An arginine on one helix stands out at this site on an XRE family transcriptional regulator from Kocuria. The binder is a nanobody, numbered sequentially along its chain. All structures and binding effects here are computed and would need testing in the lab.

Target: MQYLRSVLPHGTISVMTTHKQLALSIRSRMALRDMTQAGLADAIGMGRSALSARMGGSREFTFSELQAIAAALGVSLRDLLPATEEEQR

Starting nanobody: QVQLVESGGGLVQAGGSLRLSCAASGYTFDLEFMGWFRQAPGKEREGVAAMDVTEGITLYADSVKGRFTISRDKGKNTVYLQMDSLKPEDTATYYCAAIDYDNPDNGWDHWGQGTQVTVSS

In silico complex, binder last:
Amino acid sequence: MQYLRSVLPHGTISVMTTHKQLALSIRSRMALRDMTQAGLADAIGMGRSALSARMGGSREFTFSELQAIAAALGVSLRDLLPATEEEQR
Amino acid sequence: QVQLVESGGGLVQAGGSLRLSCAASGYTFDLEFMGWFRQAPGKEREGVAAMDVTEGITLYADSVKGRFTISRDKGKNTVYLQMDSLKPEDTATYYCAAIDYDNPDNGWDHWGQGTQVTVSS
């Protein structure tokens, strides 16, 4: 269930995350922090329409963009990419 | 219009438990997220727990992880916050909130009136 985890070292987690699951993870963490989409775009230095395209799925996130999003949300990239093990332990 | 009504607050000794409830009424079939925030005097309001209504993914602030559990009634727009192992630091006004499904900004659209939780040492 990890969108980008296939590029990480095998042996910890090796699960593909759908784009829908990634977007939901991002939106859920934004919600917890009371952060709007405009606020996230500003925090990561991305245009609002560029972020919207990635959130909606017409463009894919790069690894660097996901690192920036995770930092803005105060989580590790591992936590941002949902996994099934400890149900996100 | 969506209305959120919290209940279950009160005074409890440290180490104790409380369960907060938030009942949503009105045009509730379009809610995407429900959650709990809290604000102590002199502090900024902070998110405590959030849940998406469809997939049921739950998230918690680090300060409450492992002690608080957000849950939802099957078939109702009612969410709960089970608060265990309460500490004096958990003393705050707790607010229920909700985000509509088609909110492109992801801002919290609806808020309850708040319920006081006081944890004595």

That arginine, the target's R27, forms a salt bridge with binder E32. The site runs from target L24 along the helix, through a loop at D34 to T36, to Q37 and A38.

## Round 1

Q: If Y to D at position 101, D to R at 105 and G to A at 107 were adopted, would they be worth keeping?

A: No, predicted binding declines. These CDR3 mutations remove light contacts from position 101 to target R27 and from 107 to target T36. R105 keeps the backbone hydrogen bond to target Q37 but leaves T36. Any of these losses could contribute.

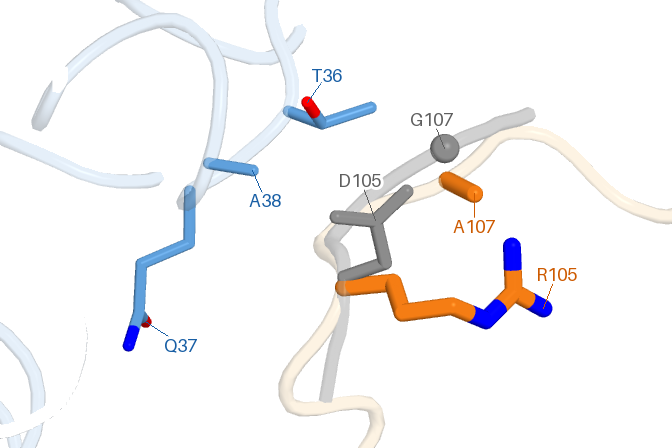
D to R at 105 and G to A at 107 near target T36, Q37 and A38, with old side chains gray, new ones orange and the target blue. These views use one predicted model apiece and draw its polar contacts as dashes; the text follows the consensus of the predictions, so the two can differ.

## Round 2

Q: What's the verdict on W to M at position 108?

A: Unfavorable: weaker predicted binding. In CDR3, W108 lies against target A31 and D34 and hydrogen-bonds to the A31 backbone. The variant cannot be placed reliably, perhaps because methionine has neither a ring nor a side-chain donor.

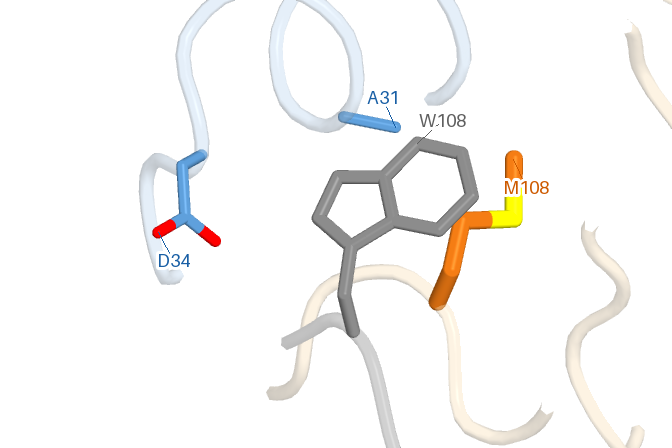
W to M at 108, with target A31 and D34.

## Round 3

Q: Say we engineered G to S at position 107. Gain, loss, or no real change?

A: A predicted gain, and this becomes the current lead. Both residues only graze target T36, so contacts do not explain it. Serine may restrain CDR3 better than flexible glycine.

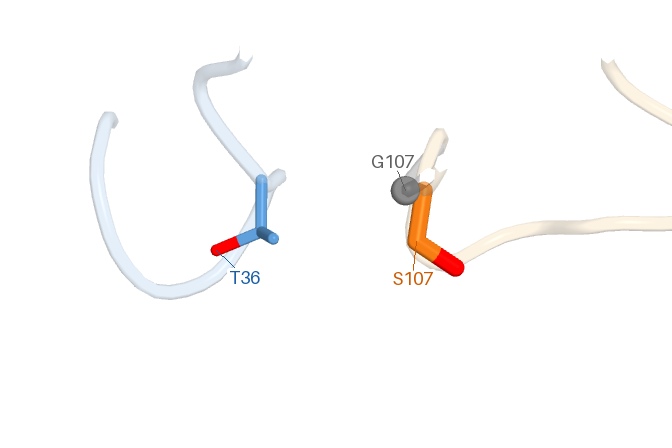
G to S at 107, with target T36.

## Round 4

Q: Could D to N at position 105 give a tighter hold?

A: No, the modelled hold is looser. Asparagine keeps the contacts with target T36 and Q37 and adds hydrogen bonds to the Q37 and A38 backbone. The extra bonds leave the decline unexplained, though the lost negative charge may matter.

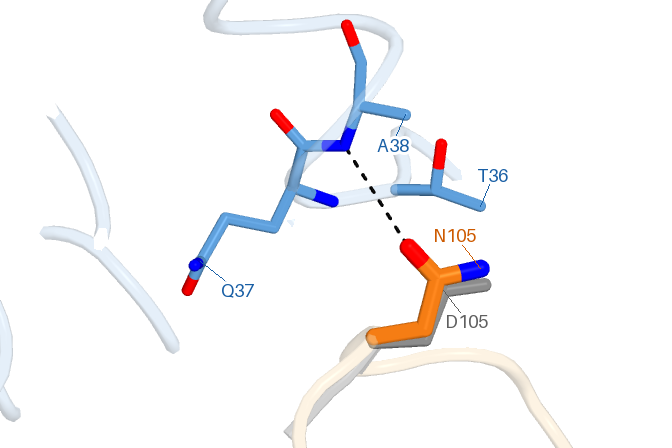
D to N at 105, with target T36, Q37 and A38.

## Round 5

Q: Is combining I to D at position 57, D to E at 105 and N to D at 106 an upgrade?

A: No, it's a large predicted downgrade, with no dependable binding geometry. In the current lead, CDR2's I57 meets target L24, D105 meets target T36 and Q37, and N106 hydrogen-bonds to the target's R27 backbone. Aspartate suits a leucine neighbor poorly and cannot normally donate a side-chain hydrogen bond, so several causes are plausible.

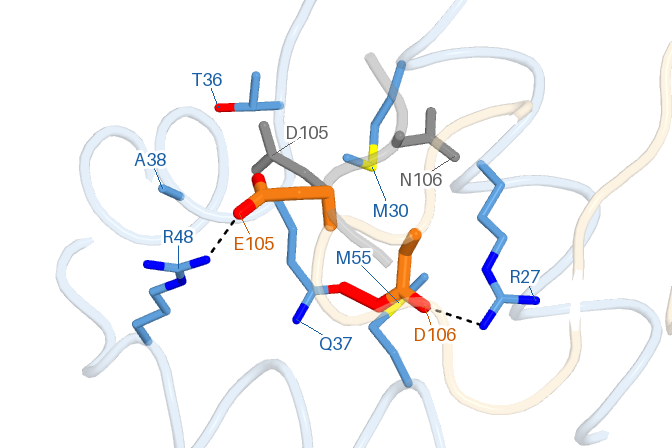
N to D at 106 and D to E at 105, with target residues including R27, M30 and Q37.

## Round 6

Q: Would F to Y at position 33, A to S at 50 and I to L at 99 be worth keeping?

A: No, predicted binding falls sharply and the placement becomes uncertain. CDR1's F33 normally covers target L24, R27 and S28, CDR2's A50 meets target L32, and CDR3's I99 brushes target A31. New hydroxyls may disturb these largely nonpolar contacts, but no mutation is isolated.

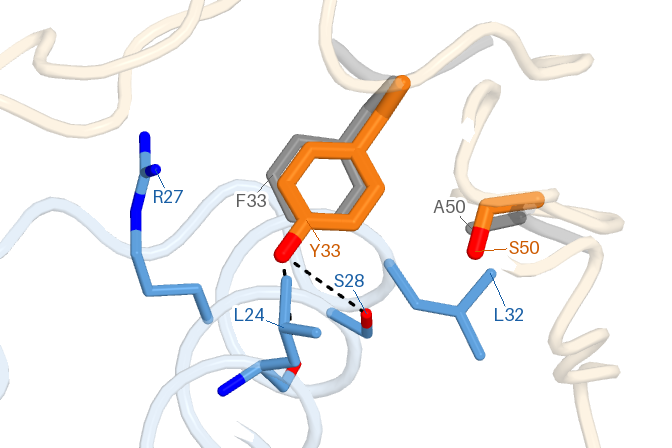
F to Y at 33 and A to S at 50, with target L24, R27, S28 and L32.

## Round 7

Q: What's the verdict on E to D at position 55, L to I at 59 and D to F at 105?

A: Unfavorable: much weaker predicted binding, without a trustworthy pose. In the current lead, CDR2's E55 reaches target L24 and its L59 rests against target S28 and R29. Shortening one, rebranching the other or putting a ring beside target T36 could each spoil the fit.

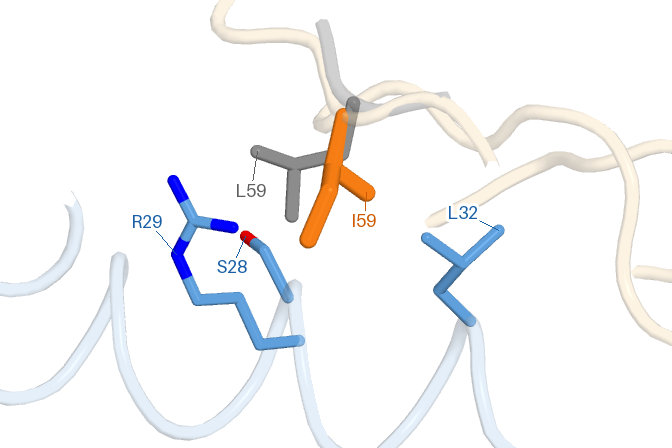
L to I at 59, laid onto the earlier design's pose, with target S28, R29 and L32.

## Round 8

Q: Say we engineered N to D at position 103. Gain, loss, or no real change?

A: A predicted loss. This CDR3 asparagine has no lasting target contact, and aspartate only skims target R27. The contacts offer no clear explanation.

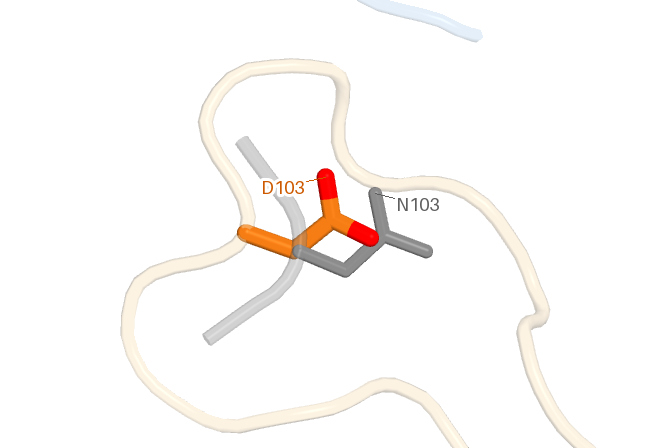
N to D at 103, with no target residue close enough to draw.

## Round 9

Q: Could D to H at position 52, D to N at 105 and N to F at 106 tighten the hold?

A: Yes, the modelled hold is tighter, making this the current lead. CDR2's H52 stays against target L24, and N105 keeps its backbone bond to target Q37 while leaving T36. F106 gives up the hydrogen bond to target R27 but covers R27, M30 and A31.

Binder F33 and I99 also settle against target A31, while F33 leaves target L24 and A50 leaves target L32. More nonpolar cover around A31 may help, but no single mutation can take credit.

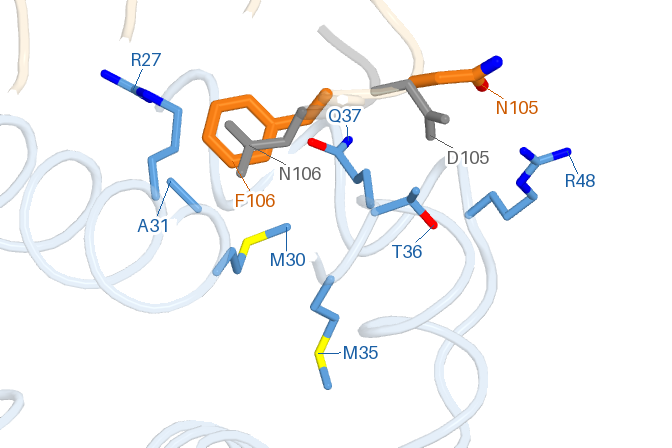
N to F at 106 and D to N at 105, with target residues including R27, M30, A31 and Q37.

## Round 10

Q: Is combining F to D at position 33, E to I at 55 and S to G at 107 an upgrade?

A: No, it's a steep predicted downgrade, with no reliable placement. The set removes the ring over target R27, S28 and A31, changes a neighbor of target L24 and reverses round 3. Losing the ring is a plausible but unproven cause.

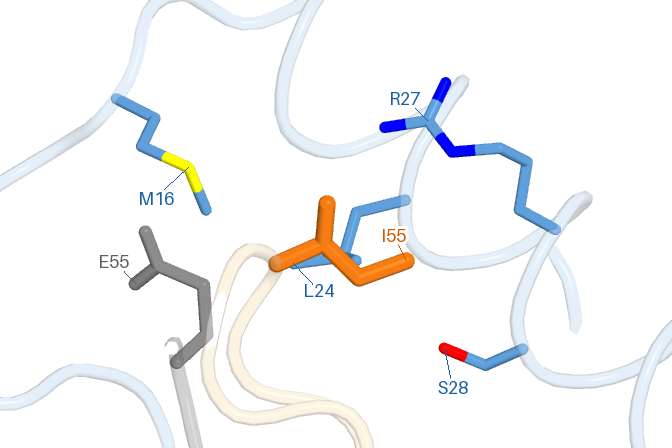
E to I at 55, laid onto the earlier design's pose, with target M16, L24, R27 and S28.

## Round 11

Q: If W to G at position 108 were adopted, would it be worth keeping?

A: No, predicted binding drops greatly and the pose is unresolved. Glycine leaves no side chain to cover target A31 and D34, again suggesting a need for a ring here.

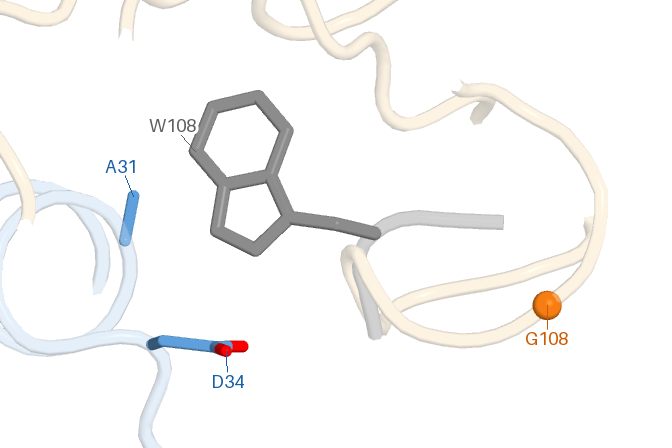
W to G at 108, laid onto the earlier design's pose, with target A31 and D34.

## Round 12

Q: What's the verdict on E to S at position 55, I to F at 57 and F to M at 106?

A: Indifferent: no real predicted change, so the current lead stays. S55 nearly loses target L24, F57 spans target L24 and S28, and M106 retains phenylalanine's partners. Binder N105 gains contacts with target T36, Q37 and A38, while binder I99 leaves target A31. These shifts may offset one another.

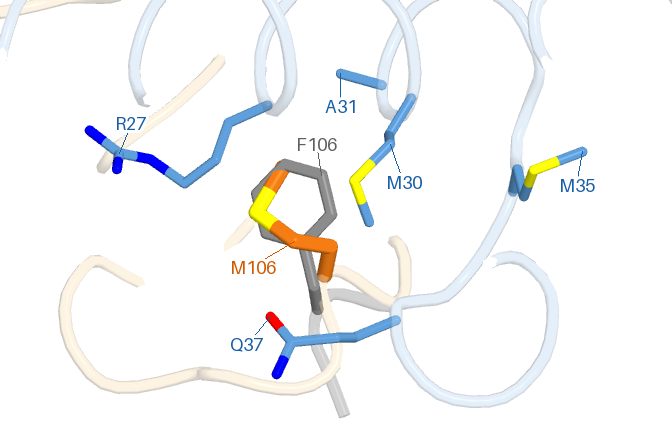
F to M at 106, with target residues including R27, M30 and A31.

## Round 13

Q: Say we engineered E to F at position 32, F to A at 33 and F to W at 106. Gain, loss, or no real change?

A: A large predicted loss, with no convincing bound arrangement. All three positions contact target R27 in the current lead. The mutations remove its salt bridge, strip away one neighboring ring and enlarge another, and their effects cannot be separated.

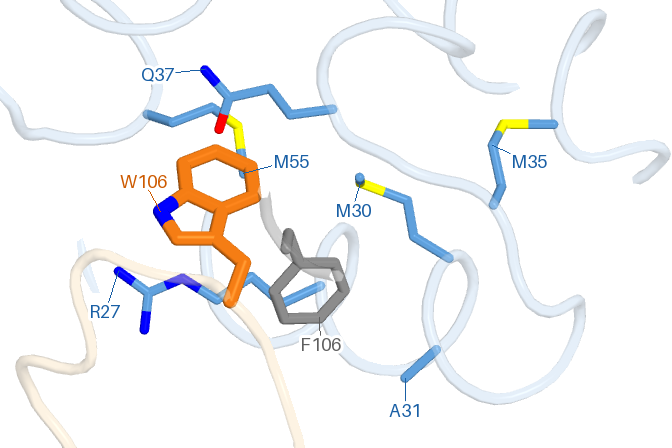
F to W at 106, with target residues including R27, M30 and A31.

## Round 14

Q: Could I to Q at position 57 give a tighter hold?

A: No, the modelled hold stays similar. Glutamine still lies against target L24, presumably through its methylene groups, and binder L59 picks up target L32. Isoleucine stays.

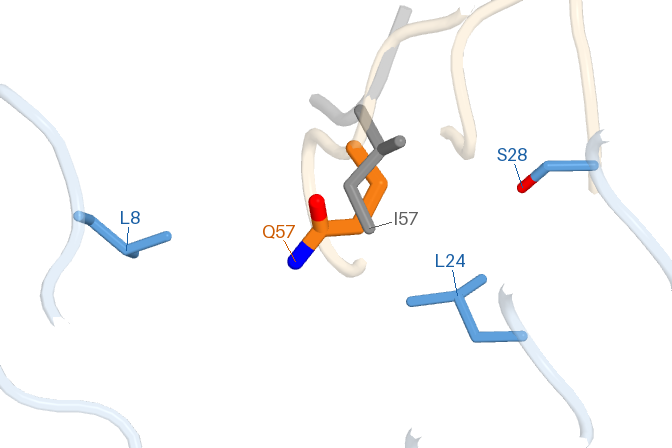
I to Q at 57, with target L8, L24 and S28.

## Round 15

Q: Is F to T at position 106 an upgrade over the current lead?

A: No, it's a predicted sideways move. Threonine keeps target M30 and A31 but loses R27. Binder A50 regains target L32, N105 adds contacts with target T36 and Q37, and I99 leaves target A31. Phenylalanine stays, though a ring seems optional here.

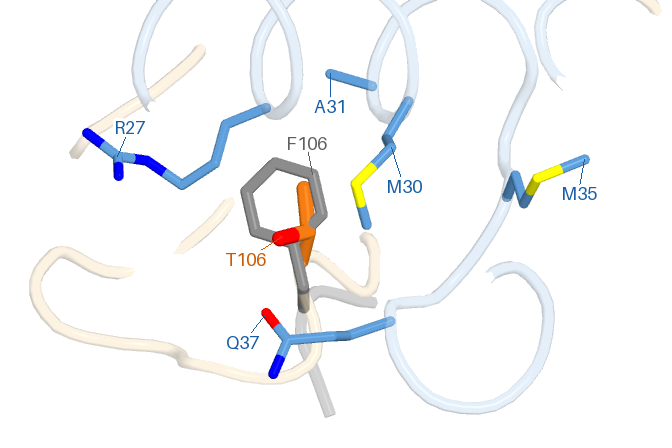
F to T at 106, with target residues including R27, M30 and A31.

## Round 16

Q: Would F to H at position 33 be worth keeping?

A: No, predicted binding declines steeply. Histidine keeps target R27, S28 and A31 and even hydrogen-bonds to S28, while binder A50 regains target L32. Contacts alone do not explain this, but burying a more polar ring may cost more than the bond repays.

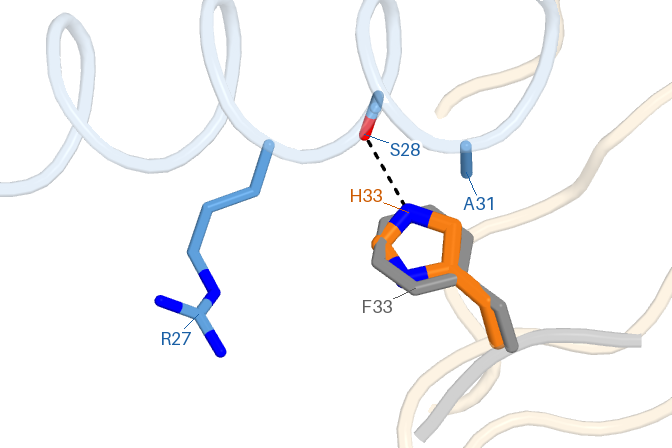
F to H at 33, with target R27, S28 and A31.

## Round 17

Q: What's the verdict on W to Y at position 108?

A: Favorable: stronger predicted binding, giving a new current lead. Tyrosine preserves the contacts with target A31 and D34, including the hydrogen bond to the A31 backbone. Binder A50 now meets target A31 and L32, and binder N105 meets target T36. The smaller ring may let the surfaces sit closer.

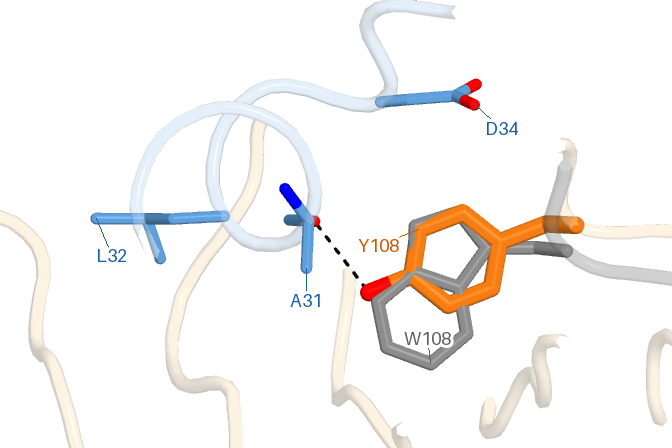
W to Y at 108, with target A31, L32 and D34.

## Round 18

Q: Say we engineered E to S at position 55. Gain, loss, or no real change?

A: No real change is predicted. Serine only brushes target L24, suggesting that glutamate's fuller contact contributes little. E55 stays.

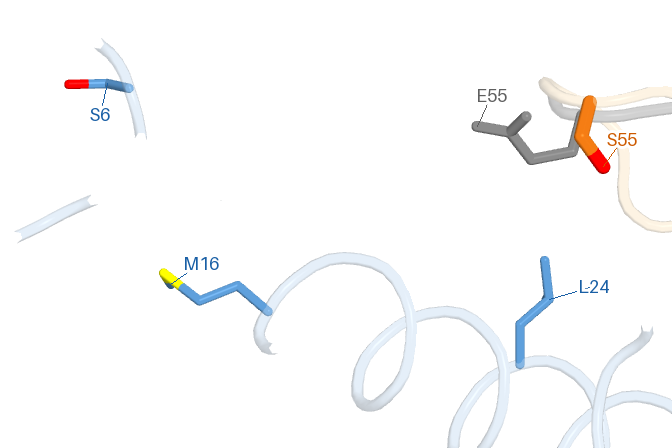
E to S at 55, with target S6, M16 and L24.

## Round 19

Q: Could P to D at position 104 give a tighter hold?

A: No, the modelled hold stays similar. This CDR3 proline only grazes target Q37, and aspartate makes no persistent contact, so little seems at stake.

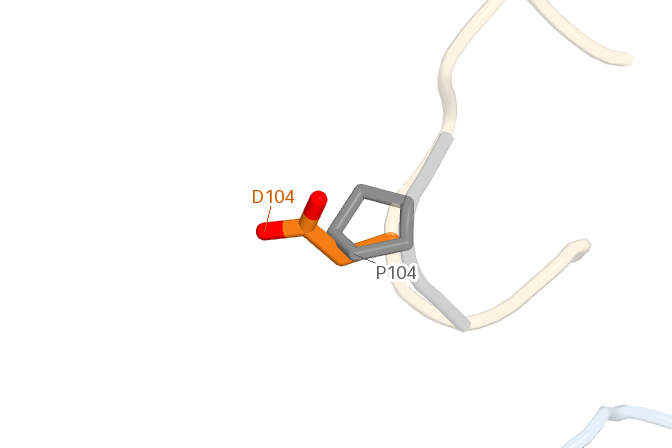
P to D at 104, with no target residue close enough to draw.

## What the target wants

The best design is that of round 17, carrying H52, N105, F106, S107 and Y108. Its interface is modelled with confidence, and its predicted binding is far better than the start's.

Final nanobody: QVQLVESGGGLVQAGGSLRLSCAASGYTFDLEFMGWFRQAPGKEREGVAAMHVTEGITLYADSVKGRFTISRDKGKNTVYLQMDSLKPEDTATYYCAAIDYDNPNFSYDHWGQGTQVTVSS

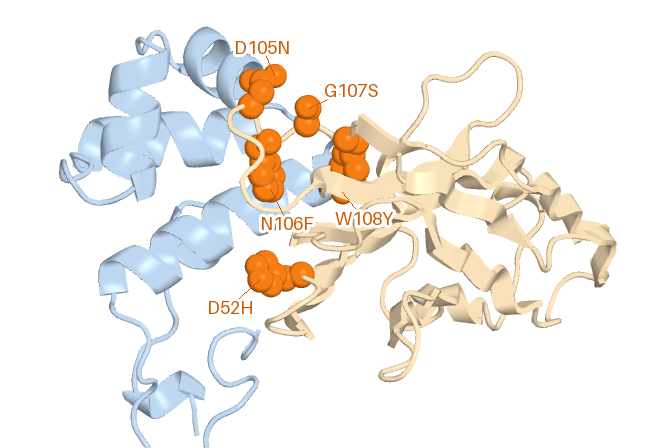
The final complex, with the target pale blue, the binder pale orange and the side chains that differ from the start as orange spheres.

The predictions favor covering the helix around target A31, with a nonpolar phenylalanine at binder position 33 and a hydrogen-bonding aromatic at 108, preferably tyrosine. Serine is favored over glycine at 107. The binder also retains salt bridges from E32 to target R27 and from framework R45 to target D34, though neither is tested alone.

Binder position 106 covers target M30 and A31 and accepts phenylalanine or threonine. Position 105 pairs its backbone with target Q37, but asparagine there appears in an improved design only alongside H52 and F106. Near target L24, binder positions 55 and 57 tolerate serine and glutamine respectively.

The predictions argue against histidine at 33, methionine or glycine at 108, and aspartate at 103. They also caution against judging a mutation by added hydrogen bonds alone.